# Editing a nanobody against Salmonella PilM

The target is the Salmonella pilus assembly protein PilM, or possibly one domain of it. All structures and binding effects here come from computation rather than measurement.

Target sequence: MKSFIVISLLFLWLAFYGNLREDNDSYAASLREGKALLFLNYVNVFDSYYELNPDYNGDVTHNVTAPSWLPANVDIKMFIENKRGYVFMPAYPGVYNNILKRTEGSVLVGVSDSSSLVTEAGRINKPSFIPSGYIVYMR

Starting nanobody: EVQLVESGGGLVQAGESLRLSCAASGSTSIIQTMGWYRQPPGKQREGVAAISIIDVITYAESVKGRFAISKANAKNTVYLQMNSLRPEDTAVYYCKVTTFLGDYWGQGTQVTVSS

Backbone model:
Amino acid sequence: MKSFIVISLLFLWLAFYGNLREDNDSYAASLREGKALLFLNYVNVFDSYYELNPDYNGDVTHNVTAPSWLPANVDIKMFIENKRGYVFMPAYPGVYNNILKRTEGSVLVGVSDSSSLVTEAGRINKPSFIPSGYIVYMR
Amino acid sequence: EVQLVESGGGLVQAGESLRLSCAASGSTSIIQTMGWYRQPPGKQREGVAAISIIDVITYAESVKGRFAISKANAKNTVYLQMNSLRPEDTAVYYCKVTTFLGDYWGQGTQVTVSS
Repeated sequence: MKSFIVISLLFLWLAFYGNLREDNDSYAASLREGKALLFLNYVNVFDSYYELNPDYNGDVTHNVTAPSWLPANVDIKMFIENKRGYVFMPAYPGVYNNILKRTEGSVLVGVSDSSSLVTEAGRINKPSFIPSGYIVYMR
Repeated sequence: EVQLVESGGGLVQAGESLRLSCAASGSTSIIQTMGWYRQPPGKQREGVAAISIIDVITYAESVKGRFAISKANAKNTVYLQMNSLRPEDTAVYYCKVTTFLGDYWGQGTQVTVSS
């Protein structure tokens, strides 16, 4: 009887902990989805600018005008260098995988480490203006 | 894979208008940006106008106020309304679609503006 009561209390405690963890997981998943969508919307803003301005060099984060409904974000940067376009933001856990799903495994998206951009197609050299630990869209 | 069909080119007098159309078909769900480029005789291809799926529009300075880009989402079609045409607008006009999996180009449509 005492062993059954202790086991039952442990199951109730584990079930309570599991419910708290599940609520946090749902909230975290919603935040990851929100960050991924925000990033991809800024990619769209950049692409429209880049189509007509591929010869610019430097930080273009302030050269683009985002639609008024798109939340401002100080963490997203946009650069053009050597006719290549870049949109990047700090990596947040799970956001890269969400972006891959939404882009059908695009090789135009990767994650920076100390020396490389790691994509679904392999590693390429990282431009010096992109810090390590960033999600990067490349044109 | 995306296929592009351009139409609406032709010969016009300076000051007249033309409307170009480009219909996209195939794998259209991944389209990010649709736009128009042109290649004048003896010159490099240059960007004219672009519109993203979230309706962010960019124009080349030389066409601002004269050209208007728009799209019909239900038809996956982009339009270029070209008003107050000048002889220097004479070019082959190309539709371009940018996707997360690559860029696609139309075959081009000739626009000729005589004085």

Numbering is sequential along each chain and follows no antibody scheme.

The starting design sits along a target helix. In CDR2, I54 rests against target N41, N44 and W69, while V56 and T58 hydrogen-bond to target S48. Binder Y37, K96 and T98 converge on target E51. In CDR3, F100 lies among target L40, T103 and Y137. This design is the first running best.

## 1. Y59->R, F100->Y, D103->S

Binder Y59 grazes target L52, D103 grazes target R139, and F100 contacts target L40, T103 and Y137. With these edits, the binder is predicted to bind about as strongly, so the starting design stays.

Y100 keeps the backbone hydrogen bond to target S106 but stops packing against Y137. Hydrogen bonds form and break elsewhere, and the changes may cancel.

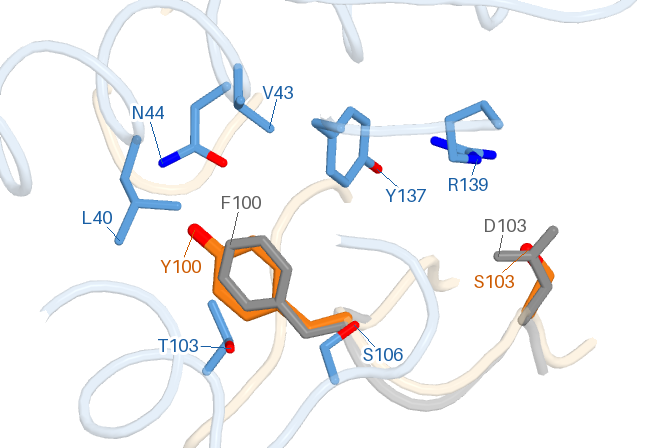
F100->Y and D103->S near target L40, T103, Y137 and R139, with old side chains gray, new ones orange and target residues blue. In every panel, a dashed line is a polar contact in that particular model; only those that persist from model to model count as bonds in the text.

## 2. I54->L, I57->A

In CDR2, I54 sits against target N41, N44 and W69, and I57 brushes target S48. The pair is predicted to outperform the running best and is carried forward.

L54 keeps those neighbors and adds a backbone hydrogen bond to target N44, while A57 makes no lasting contact. Binder T33 settles against target D47 and S48. Leucine branches farther from the backbone and may fit the helix better, though neither edit is tested alone.

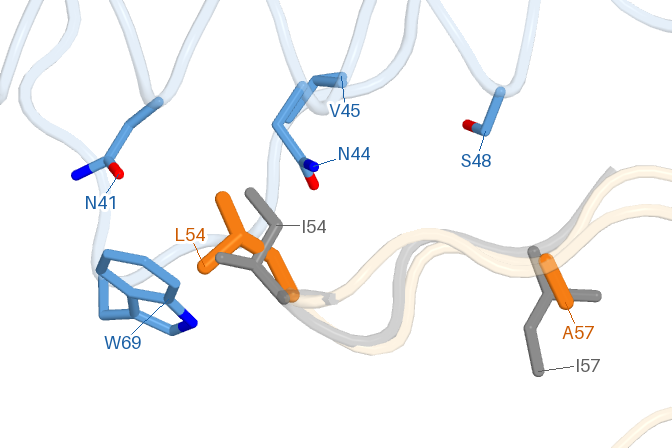
I54->L and I57->A near target N41, N44, S48 and W69.

## 3. I30->T, I53->L, T98->S

Binder I30 leans on target E104, I53 grazes target N44, and T98 hydrogen-bonds to target E51. With these edits installed, the design is a superior binder in the model and becomes the running best.

T30 and S98 preserve their contacts, L53 gains a backbone hydrogen bond to target N44, and binder S29 bonds to target E104. Polar threonine plausibly suits that acidic neighbor, but the credit cannot be divided.

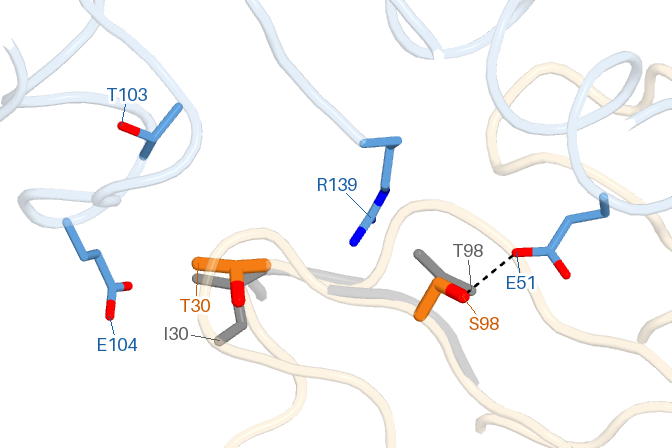
T98->S and I30->T near target E51, T103, E104 and R139.

## 4. A57->Q, Y59->V, S98->Y

Binder A57 and Y59 skim target S48 and L52 respectively, and S98 hydrogen-bonds to target E51. Edited this way, the binder is expected to bind less strongly, and the variant is dropped.

Y98 reaches target D47, R139 and Y137 but gives up E51, while binder F100 loses target L40. The bulky ring may disturb CDR3, although the other edits could contribute.

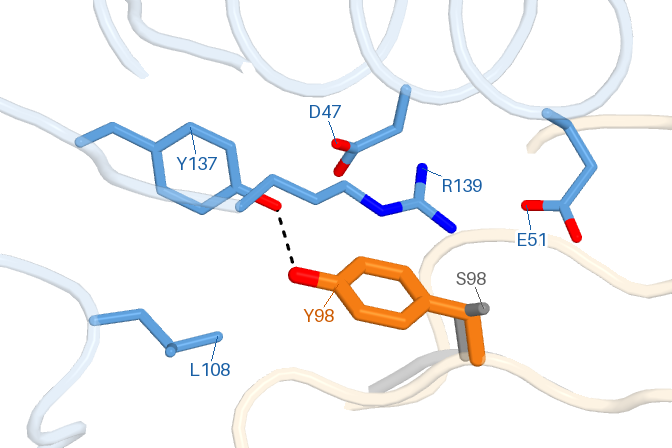
S98->Y near target D47, E51, Y137 and R139.

## 5. L54->Q

Binder L54 nestles against target N41, N44 and W69. This edit is predicted to fall far short of the running best, so leucine stays.

Q54 retains the backbone bond to target N44 and trades packing against N41 for a hydrogen bond. An amide is costly to pull out of water, and one new bond probably cannot replace nonpolar packing beside the target's tryptophan.

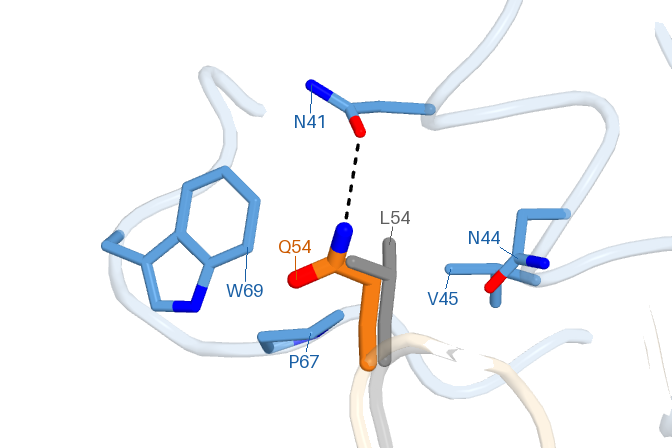
L54->Q near target N41, N44 and W69.

## 6. L53->I

Binder L53 hydrogen-bonds to target N44 through its backbone. With isoleucine restored, the design is computed to be a roughly equivalent binder, and L53 is retained.

I53 only grazes target N44. The lost bond seems to matter little, which suggests that the gain in variant 3 owes more to T30, S98 or both.

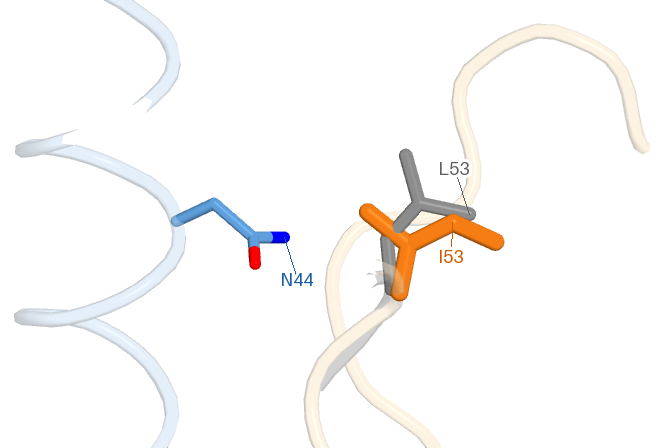
L53->I beside target N44.

## 7. V56->A, D103->G

Binder V56 rests on target V45 and P67, and D103 now forms a salt bridge with target R139. If both are shortened, the binder is predicted to bind far less strongly. Neither edit is kept.

A56 holds its backbone bond to target S48 but no longer reaches P67, and G103 loses the salt bridge. Either loss could matter, as could glycine's flexibility.

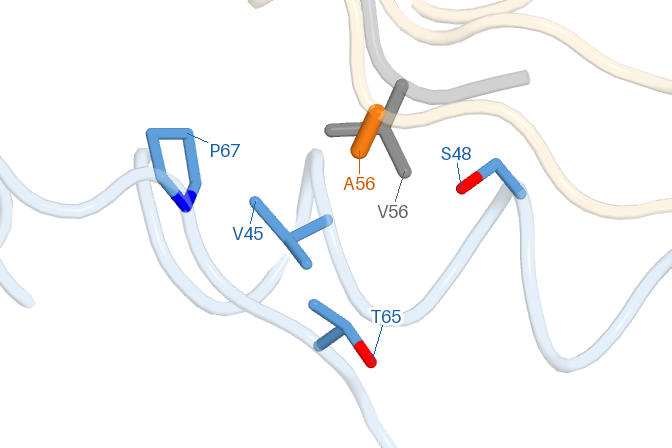
V56->A near target V45, S48 and P67.

## 8. L54->I, F100->D

Binder L54 contacts target N41, N44 and W69, while F100 covers target L40, V43, T103 and Y137. The pair underperforms the running best by a large computed margin and is discarded.

I54 lacks the backbone bond to target N44, D100 merely brushes target L108, and CDR1 lets go of target E104. A carboxylate likely suits this largely nonpolar patch poorly, though the reversion may also cost something.

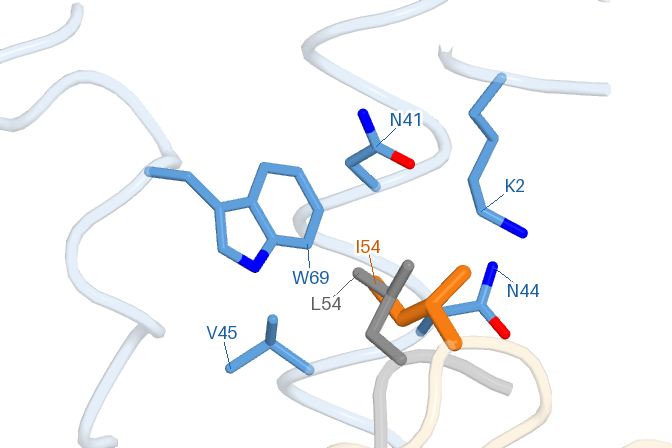
L54->I near target N41, N44, V45 and W69.

## 9. T58->L, L101->I, D103->E

Binder T58 hydrogen-bonds to target S48 and rests on L52. Binder L101 skims target T103, E104 and S106, and D103 pairs with target R139. With these edits installed, the design is predicted to be a far inferior binder and is set aside.

The model finds no reliable placement, so new contacts cannot be read. Removing the T58 hydroxyl is one possible cause.

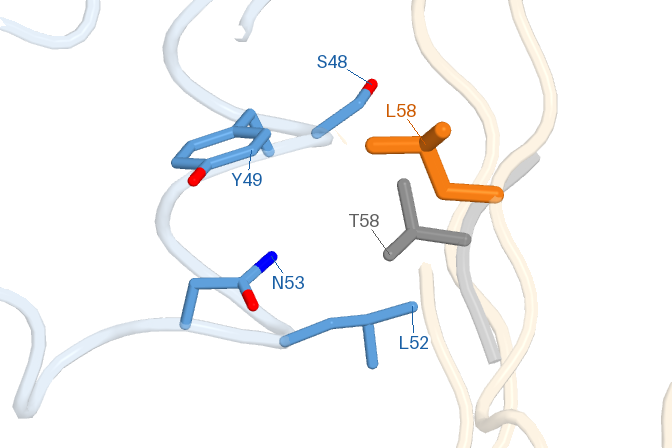
T58->L with target S48, Y49, L52 and N53.

## 10. L54->H

Binder L54 lies against target N41, N44 and W69, with a backbone bond to N44. Given histidine here, the binder is expected to bind less strongly, and leucine remains.

H54 keeps these neighbors and hydrogen-bonds to target N41, but the backbone bond disappears. As with glutamine, a polar contact appears to be a poor exchange for leucine's fit.

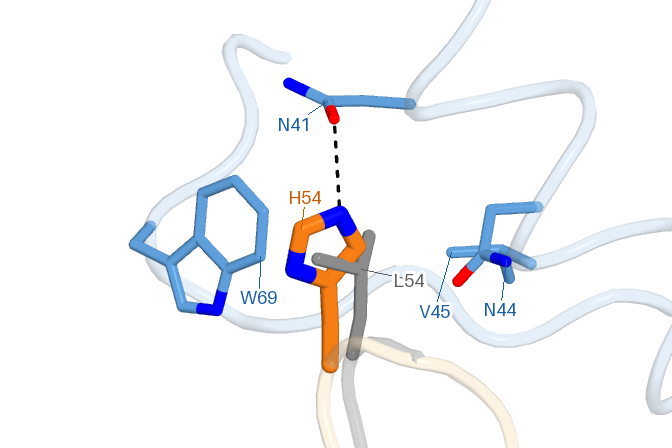
L54->H near target N41, N44 and W69.

## 11. A50->W, S98->F, T99->N

Binder A50 touches target E51, S98 hydrogen-bonds to it, and the T99 backbone bonds to target R139. This set is predicted to trail the running best by a wide margin and is dropped.

W50 spreads across target S48, E51 and L52, while F98 meets target L108 and R139. The hydrogen bonds from positions 98 and 99 vanish, along with CDR1 contacts to target E104 and N44. The added rings may push the nanobody out of position.

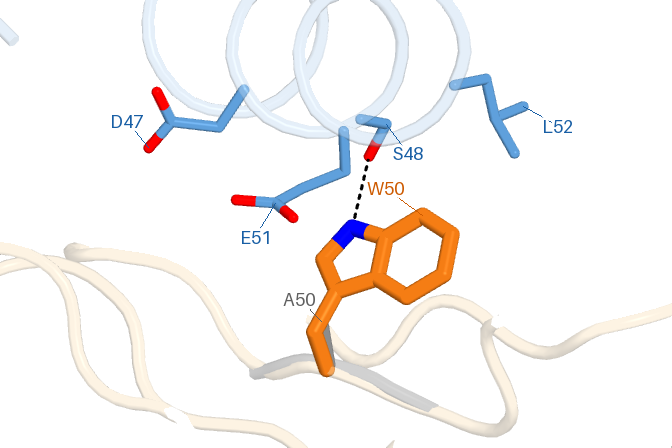
A50->W near target S48, E51 and L52, with the old binder overlaid on the new pose.

## 12. I31->L

I31, in CDR1, has no persistent contact with the target. With leucine installed, the design is predicted to be a superior binder and becomes the running best.

L31 has no persistent contact either, so contacts do not explain the gain. An effect on loop shape is possible.

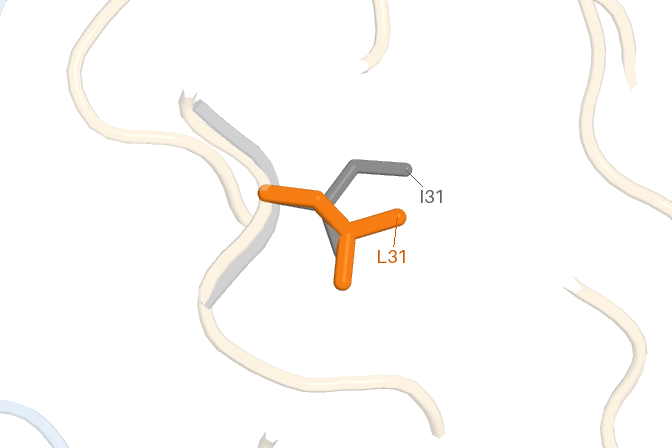
I31->L, with no target residue close enough to draw.

## 13. L54->Q, F100->M

Binder L54 meets target N41, N44 and W69, and F100 meets target L40, V43, T103 and Y137. If both are replaced, the binder is predicted to bind less strongly. The running best stands.

Q54 again hydrogen-bonds to target N41. M100 keeps the backbone bond to target S106 but loses L40 and V43. Reduced nonpolar packing at either site could account for the decline.

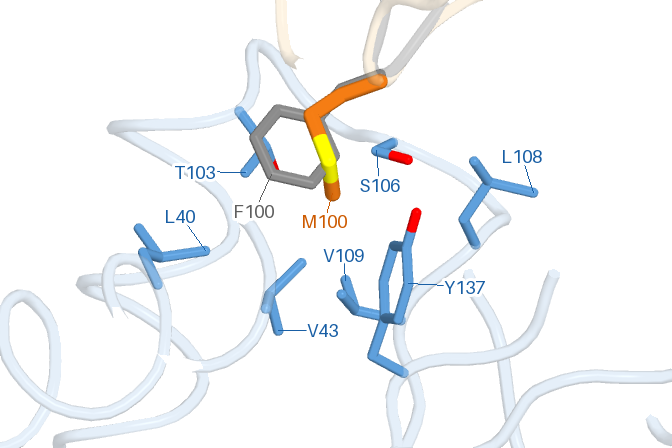
F100->M near target L40, V43, S106 and Y137.

## 14. T58->P, K96->S, F100->Y

Binder T58 bonds to the backbone of target S48, K96 forms a salt bridge with target E51, and F100 covers the patch around target L40. The set performs far below the running best in the model and is discarded.

No dependable pose emerges. Y100 is tolerated in variant 1, so suspicion falls more on the lost lysine charge or on proline, which removes a hydroxyl and constrains the backbone.

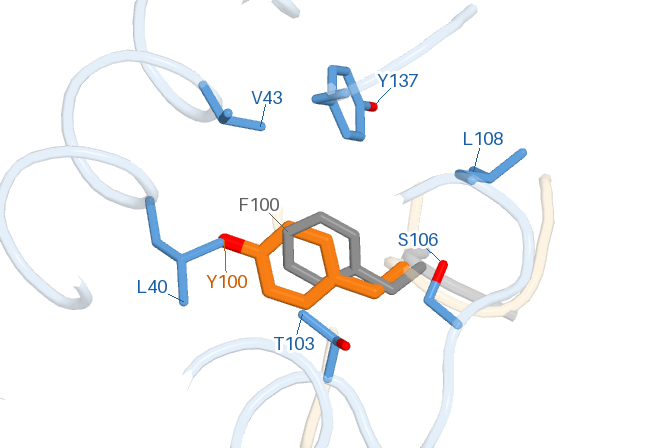
F100->Y with target L40, V43, T103 and Y137.

## 15. T33->N

T33, in CDR1, fits against target D47 and S48. With asparagine installed, the design is expected to be a much poorer binder, so threonine stays.

N33 touches target D47 but loses S48. Threonine's compact, branched shape probably fits the helix better than a longer amide, although the contact change is small for so large an effect.

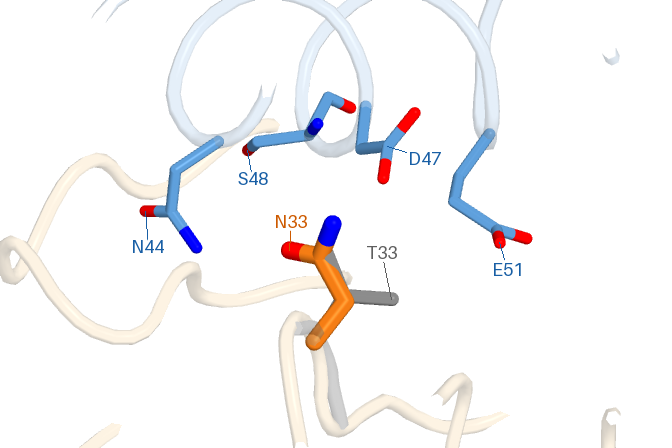
T33->N near target N44, D47, S48 and E51.

## 16. T58->L, F100->Q, L101->N

Binder T58 engages target S48 and L52, F100 occupies the patch around target L40, and L101 rests on target S106. So edited, the binder is predicted to bind far less strongly, and nothing is carried forward.

Its placement is too uncertain to assign contacts. Losing the T58 hydroxyl and making CDR3 more polar are both plausible causes.

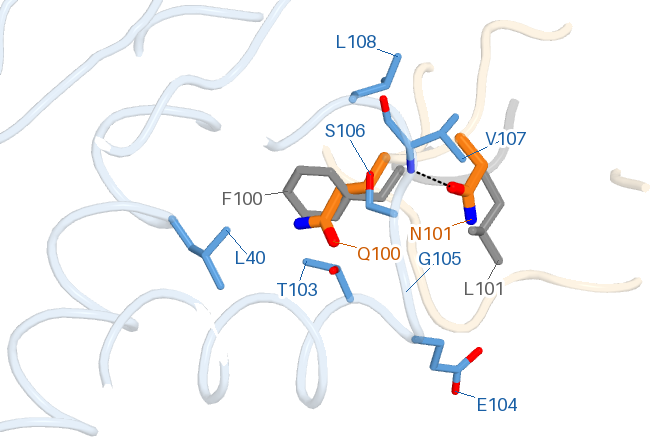
F100->Q and L101->N with target L40, T103, S106 and L108.

## 17. L53->F, Y59->I, F100->W

The backbone of binder L53 bonds to target N44, Y59 grazes target L52, and F100 contacts target L40, V43, T103 and Y137. This set is predicted to underperform the running best greatly and is dropped.

W100 retains those contacts and adds packing against target S106. I59 still grazes target L52, and F53 loses the backbone bond. Variant 6 tolerates that loss, so contacts explain little here, though the larger rings may introduce strain.

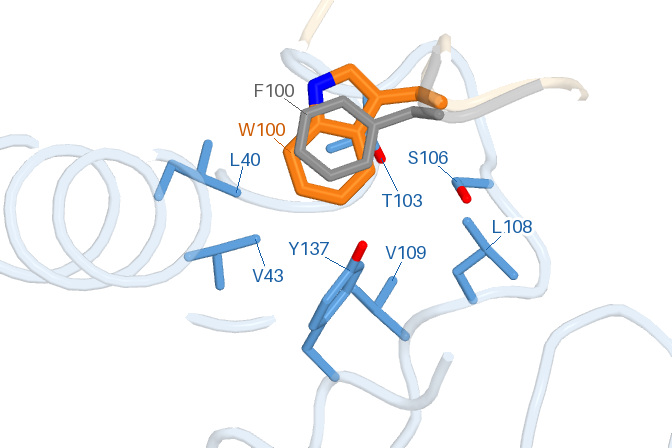
F100->W near target L40, V43, S106 and Y137.

## The final design

The overall best is variant 12, which carries I30->T, I31->L, I53->L, I54->L, I57->A and T98->S. It is predicted to bind far better than the starting design, and its interface is modelled with confidence.

Final sequence: EVQLVESGGGLVQAGESLRLSCAASGSTSTLQTMGWYRQPPGKQREGVAAISLLDVATYAESVKGRFAISKANAKNTVYLQMNSLRPEDTAVYYCKVSTFLGDYWGQGTQVTVSS

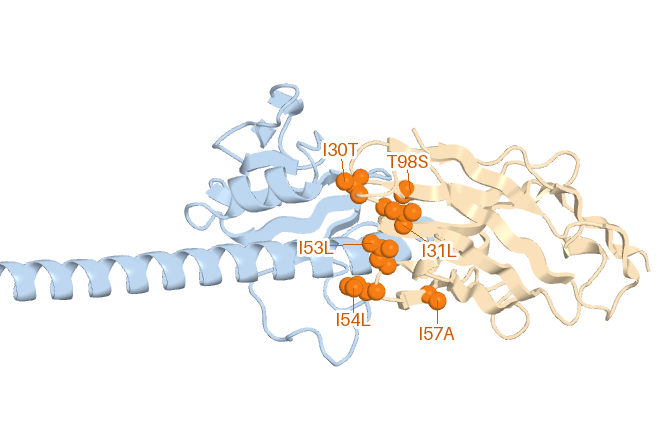
The final complex, with the target pale blue, the binder pale orange and side chains that differ from the start as orange spheres.

## What PilM wants from a binder

Along the target helix, the predictions favor closely fitting side chains: leucine at binder position 54 beside target N44 and W69, and threonine at 33 against target D47 and S48. Single edits support both, as well as leucine at 31, which makes no steady contact.

Evidence elsewhere comes from combined edits and is less certain. It favors V56 against target V45 and P67, and T58 at target S48, since every variant replacing T58 lacks a reliable pose. In the best model, binder Y37, K96 and S98 offer hydroxyls and a positive charge to target E51, with the small A50 alongside. F100 covers target L40, V43, T103 and Y137, acidic D103 pairs with target R139, and polar S29 and T30 meet target E104.

The predictions argue against polar replacements at binder positions 54 and 100 (tyrosine at 100 is tolerated once), asparagine at 33, and probably large rings at 50 or 98. They favor preserving the existing fit over adding a hydrogen bond or extra bulk at its expense.